Designing a nanobody against a DUF4296 protein

The target is a DUF4296 domain-containing protein from Cyclobacteriaceae: MKYLSIAIACLFGTFSCAKNNEAEGILSEDTMVNILVDIHLTEGFVQSLSIPYDSTKVLYPILEKRIFEKHGVPDSVYIKSLEFYLRDAAKMEYLYERTIDSLSVKEKEAQQNQQP

The starting nanobody, numbered sequentially like the target, is: QVQLVESGGGLVQAGGSLRLSCAASGATFTFEANTWFRQAPGKEREFVAAVDWDDDSTTYLPSVKGRFTISRDNAKNTVYLQMSSLKPEDTAVYYCGGIRPSGSIPPGFSLYWGQGTQVTVSS

Here is the predicted structure of the unmutated complex.
Amino acid sequence: MKYLSIAIACLFGTFSCAKNNEAEGILSEDTMVNILVDIHLTEGFVQSLSIPYDSTKVLYPILEKRIFEKHGVPDSVYIKSLEFYLRDAAKMEYLYERTIDSLSVKEKEAQQNQQP
Amino acid sequence: QVQLVESGGGLVQAGGSLRLSCAASGATFTFEANTWFRQAPGKEREFVAAVDWDDDSTTYLPSVKGRFTISRDNAKNTVYLQMSSLKPEDTAVYYCGGIRPSGSIPPGFSLYWGQGTQVTVSS
């Protein structure tokens, strides 16, 4: 299956995009982080429902589909991209660190909205 | 705000049937997916049924598959759970849920829940 290239605004498109986009069908690091943030938020939400694991197995794919639709990304492209990044442990650790940082910002924004 | 309201619960003999309804009050939008959960006294809440209206895929708790059917009437903005061949172990409060896109607000969807309707199946 061939995806349309994801339009990522690169400051020097041919320079930066050519290096990152030579592995056609791989999501950018920024897109991966944004999806991972949404996945972690969704996992936290499902956990807060306090329902048995067998029930979460049914619910989670429905919610995950909405995450991929939000980003305009088929799940197969996400999986392929995840496998690509997992081949480089340092790169994957960096993506995960960025994900944690972004989740921390969202937590601070939520606390700000509650402050008088 | 938007509130889901379940109705159609009640007391029924084992082997009987009920149809639960779930409607959104205070809103005219439809959901992209709907769910039903139930909770019996002293037990954890459990999944019963879900449907993704994008592709009409359905999933049922194995113990209710073949006996329960989720459906909708878009003209009435109402979701149904048709329950047949009811058993005493189906006794629970039944809750409906709805999933709607939330635009760019993470994670990109909102989940709505109702207050529940009691179903009691006597032996």

Every structure and outcome here is a computed prediction, and none comes from measurement.

1. What does D52N+G108K do to the starting nanobody? Prediction: it ranks worse. In the parent, CDR2 Asp52 forms salt bridges with target Lys65 and Arg66, while CDR3 Gly108 just grazes target Lys70. Removing an acid and adding a base near these positive residues may be unfavorable, but the variant cannot be placed reliably, so its contacts are unknown. The start remains the parent.

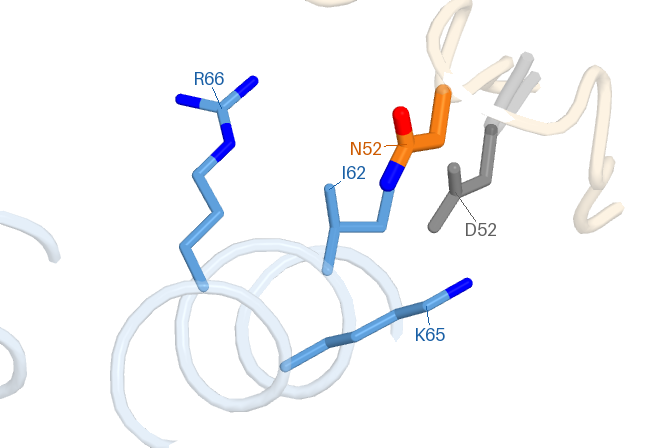
D52N is shown with the old side chain in gray, the new one in orange, and target Ile62, Lys65 and Arg66 in blue. Each close-up shows one of several predicted models, with close polar atoms joined by dashes; only those that persist from model to model count as bonds in the text.

2. How does A33F+P107F fare? Prediction: it ranks far better and becomes the parent. CDR1 Ala33 only brushes target Ile62 and Arg66, whereas Phe33 rests against both and Leu63. In CDR3, Pro107's contact with target Asp38 gives way to light contact between Phe107 and target Leu41, Thr42 and Phe45. The pose shifts, bringing binder Phe47 against target Leu59 and binder Thr59 against target Ile62. Covering more nonpolar surface plausibly helps, though neither substitution is tested alone.

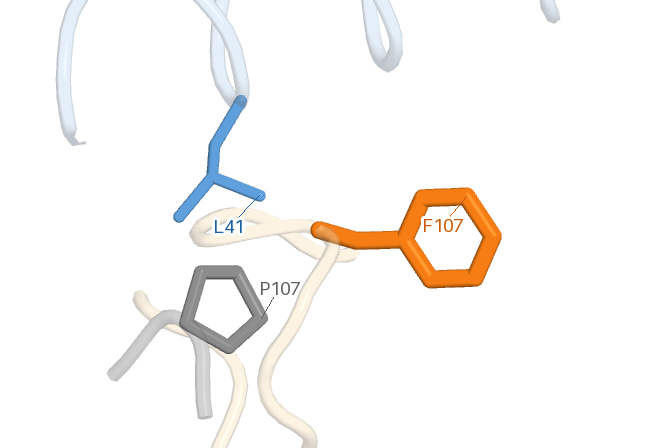
P107F appears near target Leu41, with the old binder laid onto the new pose.

3. What happens with D55W+L111Y? Prediction: the design ranks far worse and is dropped. The parent's CDR2 Asp55 pairs with target Lys65, and its CDR3 Leu111 lies against target Phe45 and Leu49. Tryptophan cannot keep that salt bridge, and tyrosine brings bulk and a hydroxyl to a greasy patch. Either could be responsible, and no dependable pose emerges to tell them apart.

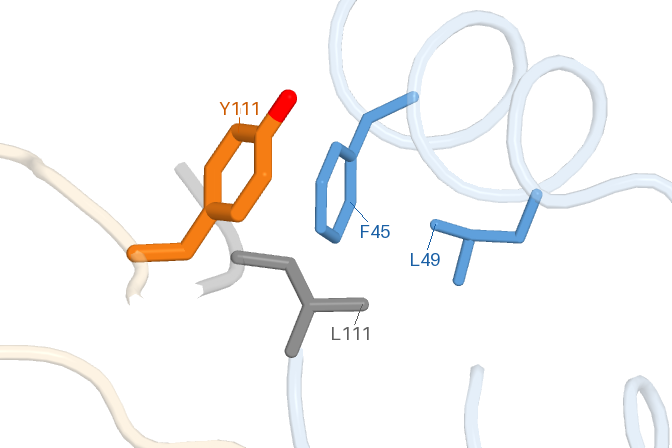
L111Y is drawn with target Phe45 and Leu49, the variant laid onto the parent's pose.

4. What is the effect of F109A+S110I in CDR3? Prediction: the pair is expected to diminish binding greatly, so the parent stays. Binder Phe109 nestles against target Thr42, Phe45, Leu63 and Arg66, while Ser110 only skims Phe45. Alanine probably leaves too little side chain to cover this surface, although Ile110 may also contribute. The variant's position on the target is too uncertain to check.

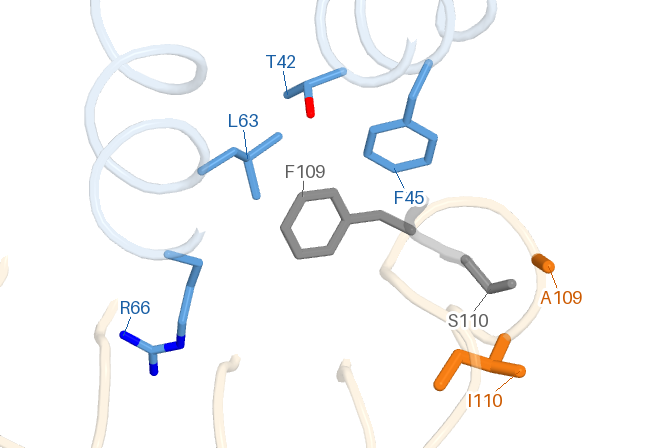
F109A+S110I is shown with target Thr42, Phe45, Leu63 and Arg66, the variant laid onto the parent's pose.

5. And F109L on its own? Prediction: this design ranks better and is the new parent. Of the target residues that Phe109 touches, Leu109 keeps Phe45 but gives up Thr42, Leu63 and Arg66. Binder Asp52 also loses its salt bridge to target Lys65. These losses do not explain the gain; leucine may simply fit more comfortably while remaining hydrophobic.

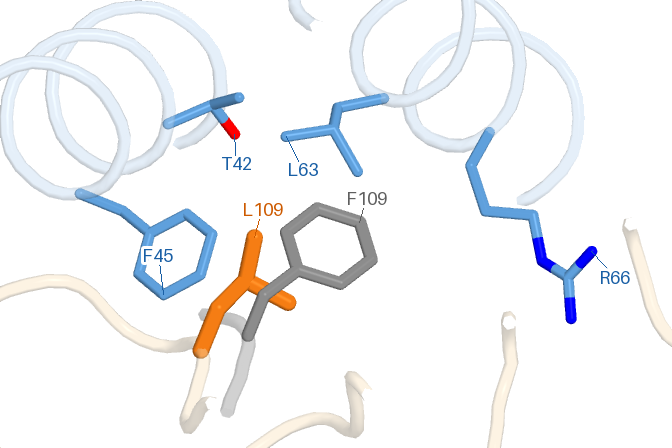
F109L is shown among target Thr42, Phe45, Leu63 and Arg66.

6. Where does E32D+L111A land? Prediction: it ranks worse, and neither substitution is kept. CDR1 Glu32 leans on target Arg66, and Asp32 adds a backbone hydrogen bond and a salt bridge there. Binder Asp52 and Ser57 gain polar contacts with target Lys65, while binder Asp54 loses its hold on Arg66. Meanwhile, Ala111 still meets target Phe45 but no longer Leu49. The smaller hydrophobic side chain at 111 may cost more than the new polar contacts return.

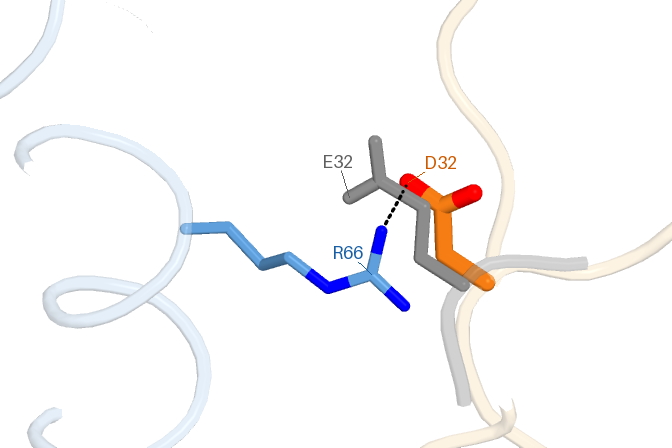
E32D is shown beside target Arg66.

7. What comes of N34M+L111I? Prediction: the pair is modelled to boost binding and carries forward. CDR1 position 34 has no consistent contact with the target as either asparagine or methionine. Ile111 stays against target Phe45 but, like alanine, lets go of Leu49, so that contact appears dispensable. The contacts do not account for the improvement. Branched isoleucine might fit better, or Met34 might support the nanobody's own structure.

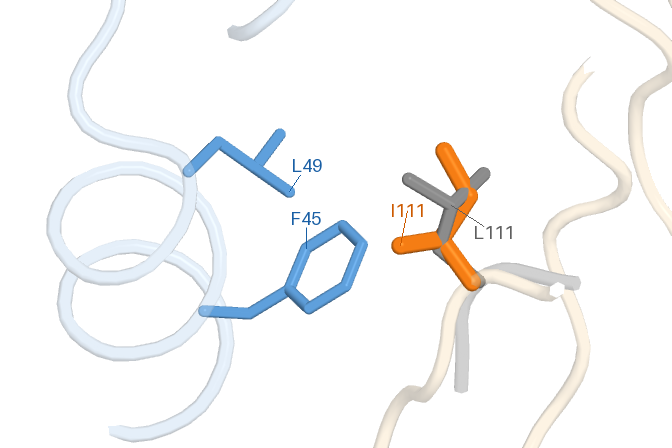
L111I is drawn with target Phe45 and Leu49.

8. What does the charge reversal D54R do? Prediction: the ranking is about the same, and the parent stays. CDR2 Asp54 sits near the similarly charged target Glu69. Arg54 turns that into a salt bridge but now lies close to positive target Arg66. Binder Asp52 loses both its bridge to Arg66 and its unfavorable proximity to Glu69, and binder Phe107 gains contact with target Asp38. On this patch of mixed charge, the gains and losses seem to cancel.

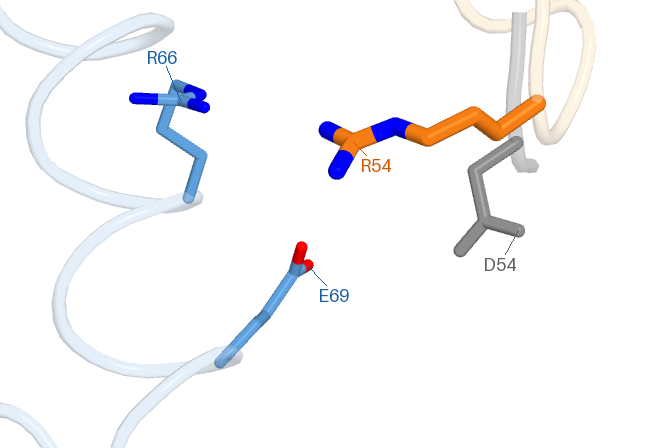
D54R is shown with target Arg66 and Glu69.

9. How about E32S+D54R? Prediction: it ranks level with the parent and is not adopted. Ser32 keeps Glu32's backbone hydrogen bond to target Arg66 but loses the snug contact with it. Arg54 now lies against Arg66 despite their matching charges, and makes no bridge to target Glu69. Binder positions 52 and 54 both stop presenting an acid close to Glu69, so one repulsion may just be replacing another.

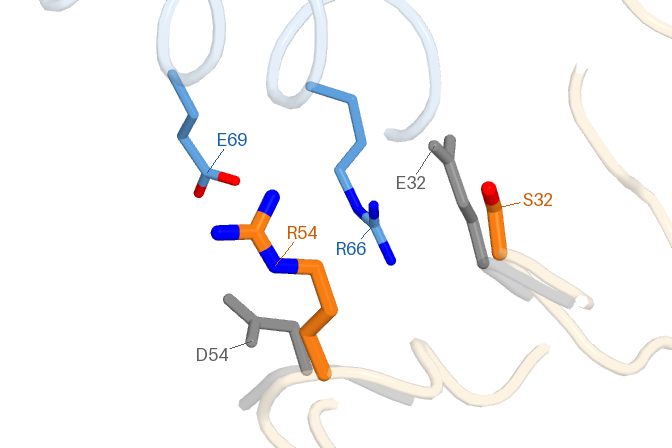
E32S+D54R is shown with target Arg66 and Glu69.

10. Does T30I+S110E move the ranking? Prediction: hardly at all, so the parent is unchanged. CDR1 position 30 makes no lasting target contact with either side chain, and Glu110 brushes target Phe45 as lightly as Ser110 does. Binder Ile105 picks up a contact with target Lys106, without evident benefit. Both substituted positions seem peripheral enough to tolerate these changes in chemistry.

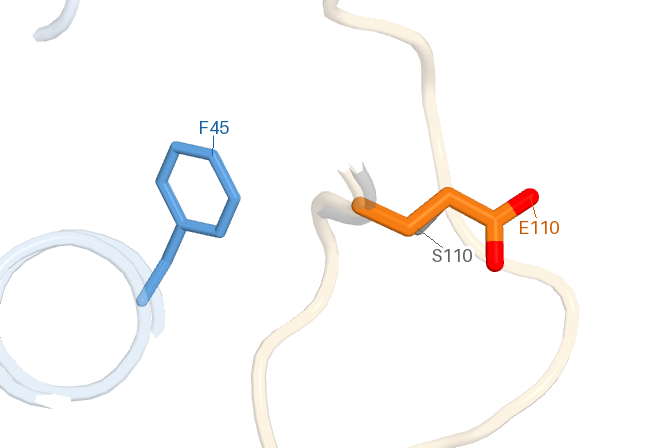
S110E is shown near target Phe45.

11. What does G103T bring to CDR3? Prediction: no appreciable change, and it is set aside. Neither glycine nor threonine engages the target consistently here. Binder Asp52 is no longer close to target Glu69, but easing that repulsion does not register in the ranking. The loop apparently has room for a small side chain at 103.

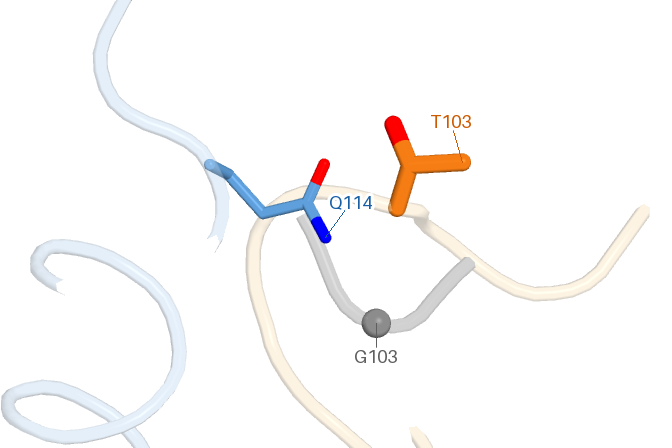
G103T is drawn with target Gln114.

12. What does E32S do alone? Prediction: the design ranks about even with the parent, which stays. Ser32 again preserves the backbone hydrogen bond to target Arg66 while giving up Glu32's close fit against it, and binder Ile105 gains contact with target Lys106. A backbone bond does not need a particular side chain, which may be why the long acid is dispensable.

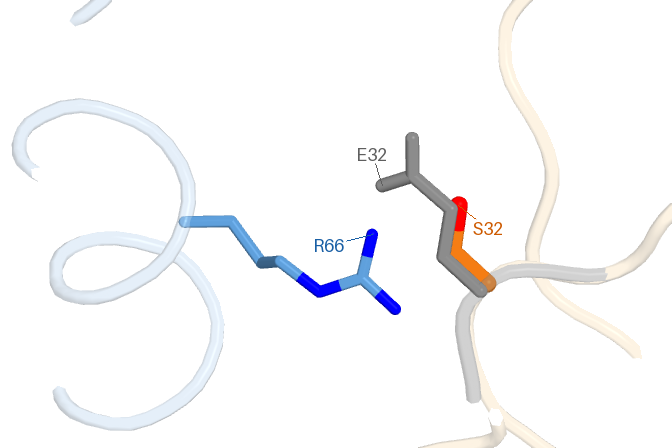
E32S is shown beside target Arg66.

13. How does S104G+F107H compare? Prediction: it ranks much the same and is not kept. In CDR3, Ser104 faintly touches target Ala110 and Gln114, and Gly104 loses even that. His107 grazes target Leu41 just as Phe107 does. With so little contact at stake, a more polar ring at 107 seems acceptable.

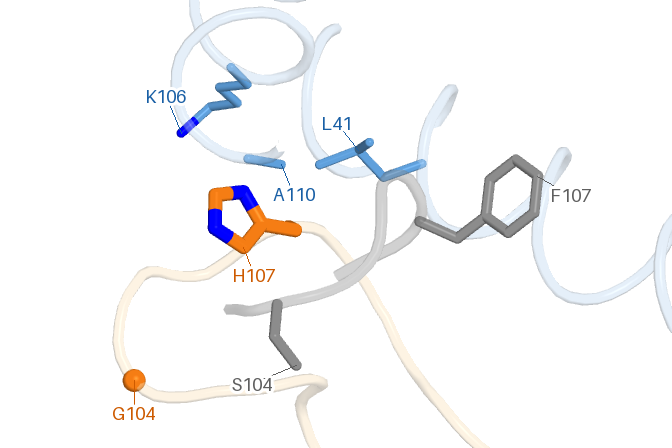
S104G+F107H appears with target Leu41, Lys106 and Ala110, the old binder laid onto the new pose.

14. What follows from D54N+I111F? Prediction: the pair is computed to diminish binding, so the parent holds. Asn54 removes the repulsion with target Glu69 and lightly touches target Arg66. Phe111 keeps target Phe45 and reaches Leu49 again. Both changes look helpful, so the contacts do not explain the decline. Since position 54 tolerates arginine, a poorly fitting ring at 111 is the likelier cause, though it is not isolated.

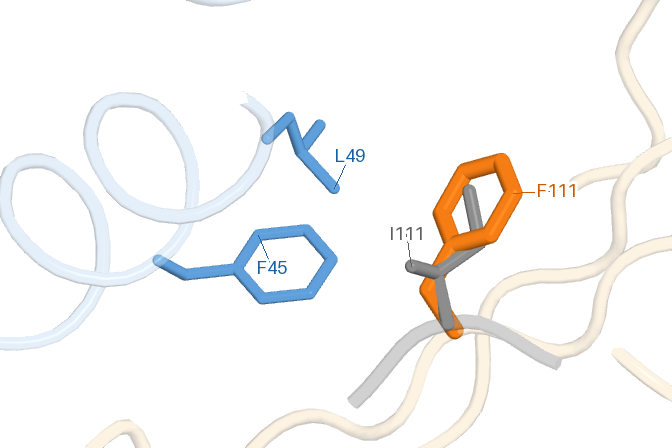
I111F is drawn with target Phe45 and Leu49.

15. What about I99L+I111L in CDR3? Prediction: it ranks far worse and is discarded. Both binder positions lie against target Phe45 before and after, so the contacts offer no explanation. Leucine has the same atoms as isoleucine but branches farther from the backbone, which could alter the fit or the loop's shape. Leu111 is present in earlier parents, making Leu99 a suspect, but the two effects cannot be separated.

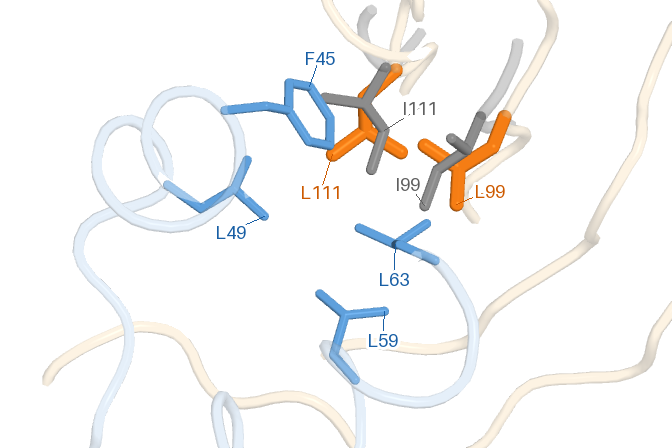
I99L+I111L is shown with target Phe45, Leu49, Leu59 and Leu63.

16. What does P106T+L109W do in CDR3? Prediction: the ranking is essentially unchanged, and the parent stays. Pro106 skims target Leu41 and Ala110, whereas Thr106 rests on target Lys106. Leu109 touches target Phe45 and Leu63 in this parent; Trp109 keeps both, adds Thr42 and Arg66, and hydrogen bonds to Thr42. Binder Ile105 gains a backbone hydrogen bond to target Lys70, and binder Phe107 meets target Asp38 and Arg66. As with phenylalanine at 109, a broader footprint brings no advantage over leucine.

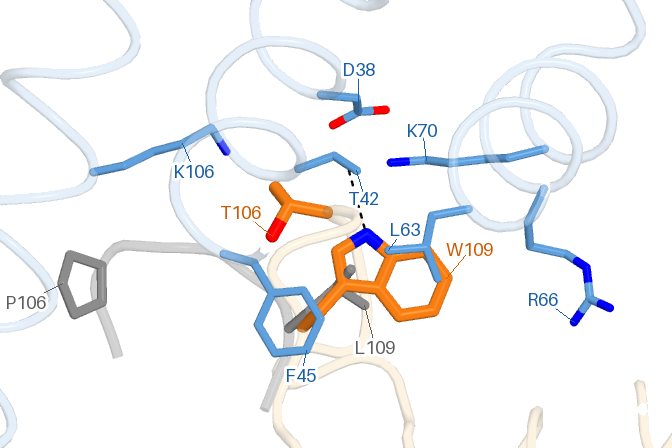
P106T+L109W is shown with target Asp38, Thr42, Phe45, Leu63, Arg66, Lys70 and Lys106.

The best overall is design 7, carrying A33F+N34M+P107F+F109L+L111I. It ranks far better than the start, and its interface is predicted with confidence. Its sequence is: QVQLVESGGGLVQAGGSLRLSCAASGATFTFEFMTWFRQAPGKEREFVAAVDWDDDSTTYLPSVKGRFTISRDNAKNTVYLQMSSLKPEDTAVYYCGGIRPSGSIPFGLSIYWGQGTQVTVSS

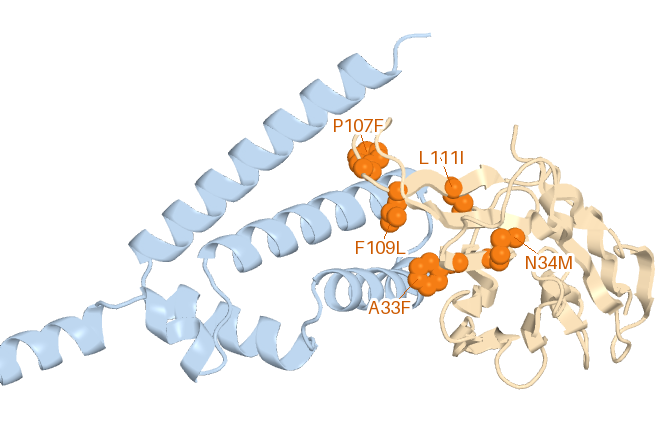
The final complex has the target in pale blue, the binder in pale orange, and the side chains that differ from the start as orange spheres.

For this target, the predictions favor hydrophobic side chains of the right shape against its helices. Binder Ile99, Leu109 and Ile111 gather around target Phe45, with Leu109 also reaching Leu63, and binder Phe33 covers target Ile62, Leu63 and Arg66. The framework contributes too, though no substitution probes it: binder Phe37 meets target Ile51, binder Glu44 and Glu46 meet target Pro52, and binder Phe47 lies along target Ser55, Val58 and Leu59.

At the charged edge, the predictions favor keeping binder Asp52 and Asp55, which pair with target Arg66 and Lys65, respectively. Position 32 bonds to Arg66 through the backbone and accepts serine. Binder positions 30, 54, 103, 104, 106, 107 and 110 each tolerate a change with no gain.

Best avoided are losing the acid at binder position 52 or 55, lysine at 108, alanine at 109, leucine at 99, and alanine or an aromatic ring at 111, although each of these warnings rests on paired substitutions. Extra contacts alone are a poor guide: the predictions favor a compact aliphatic fit around target Phe45.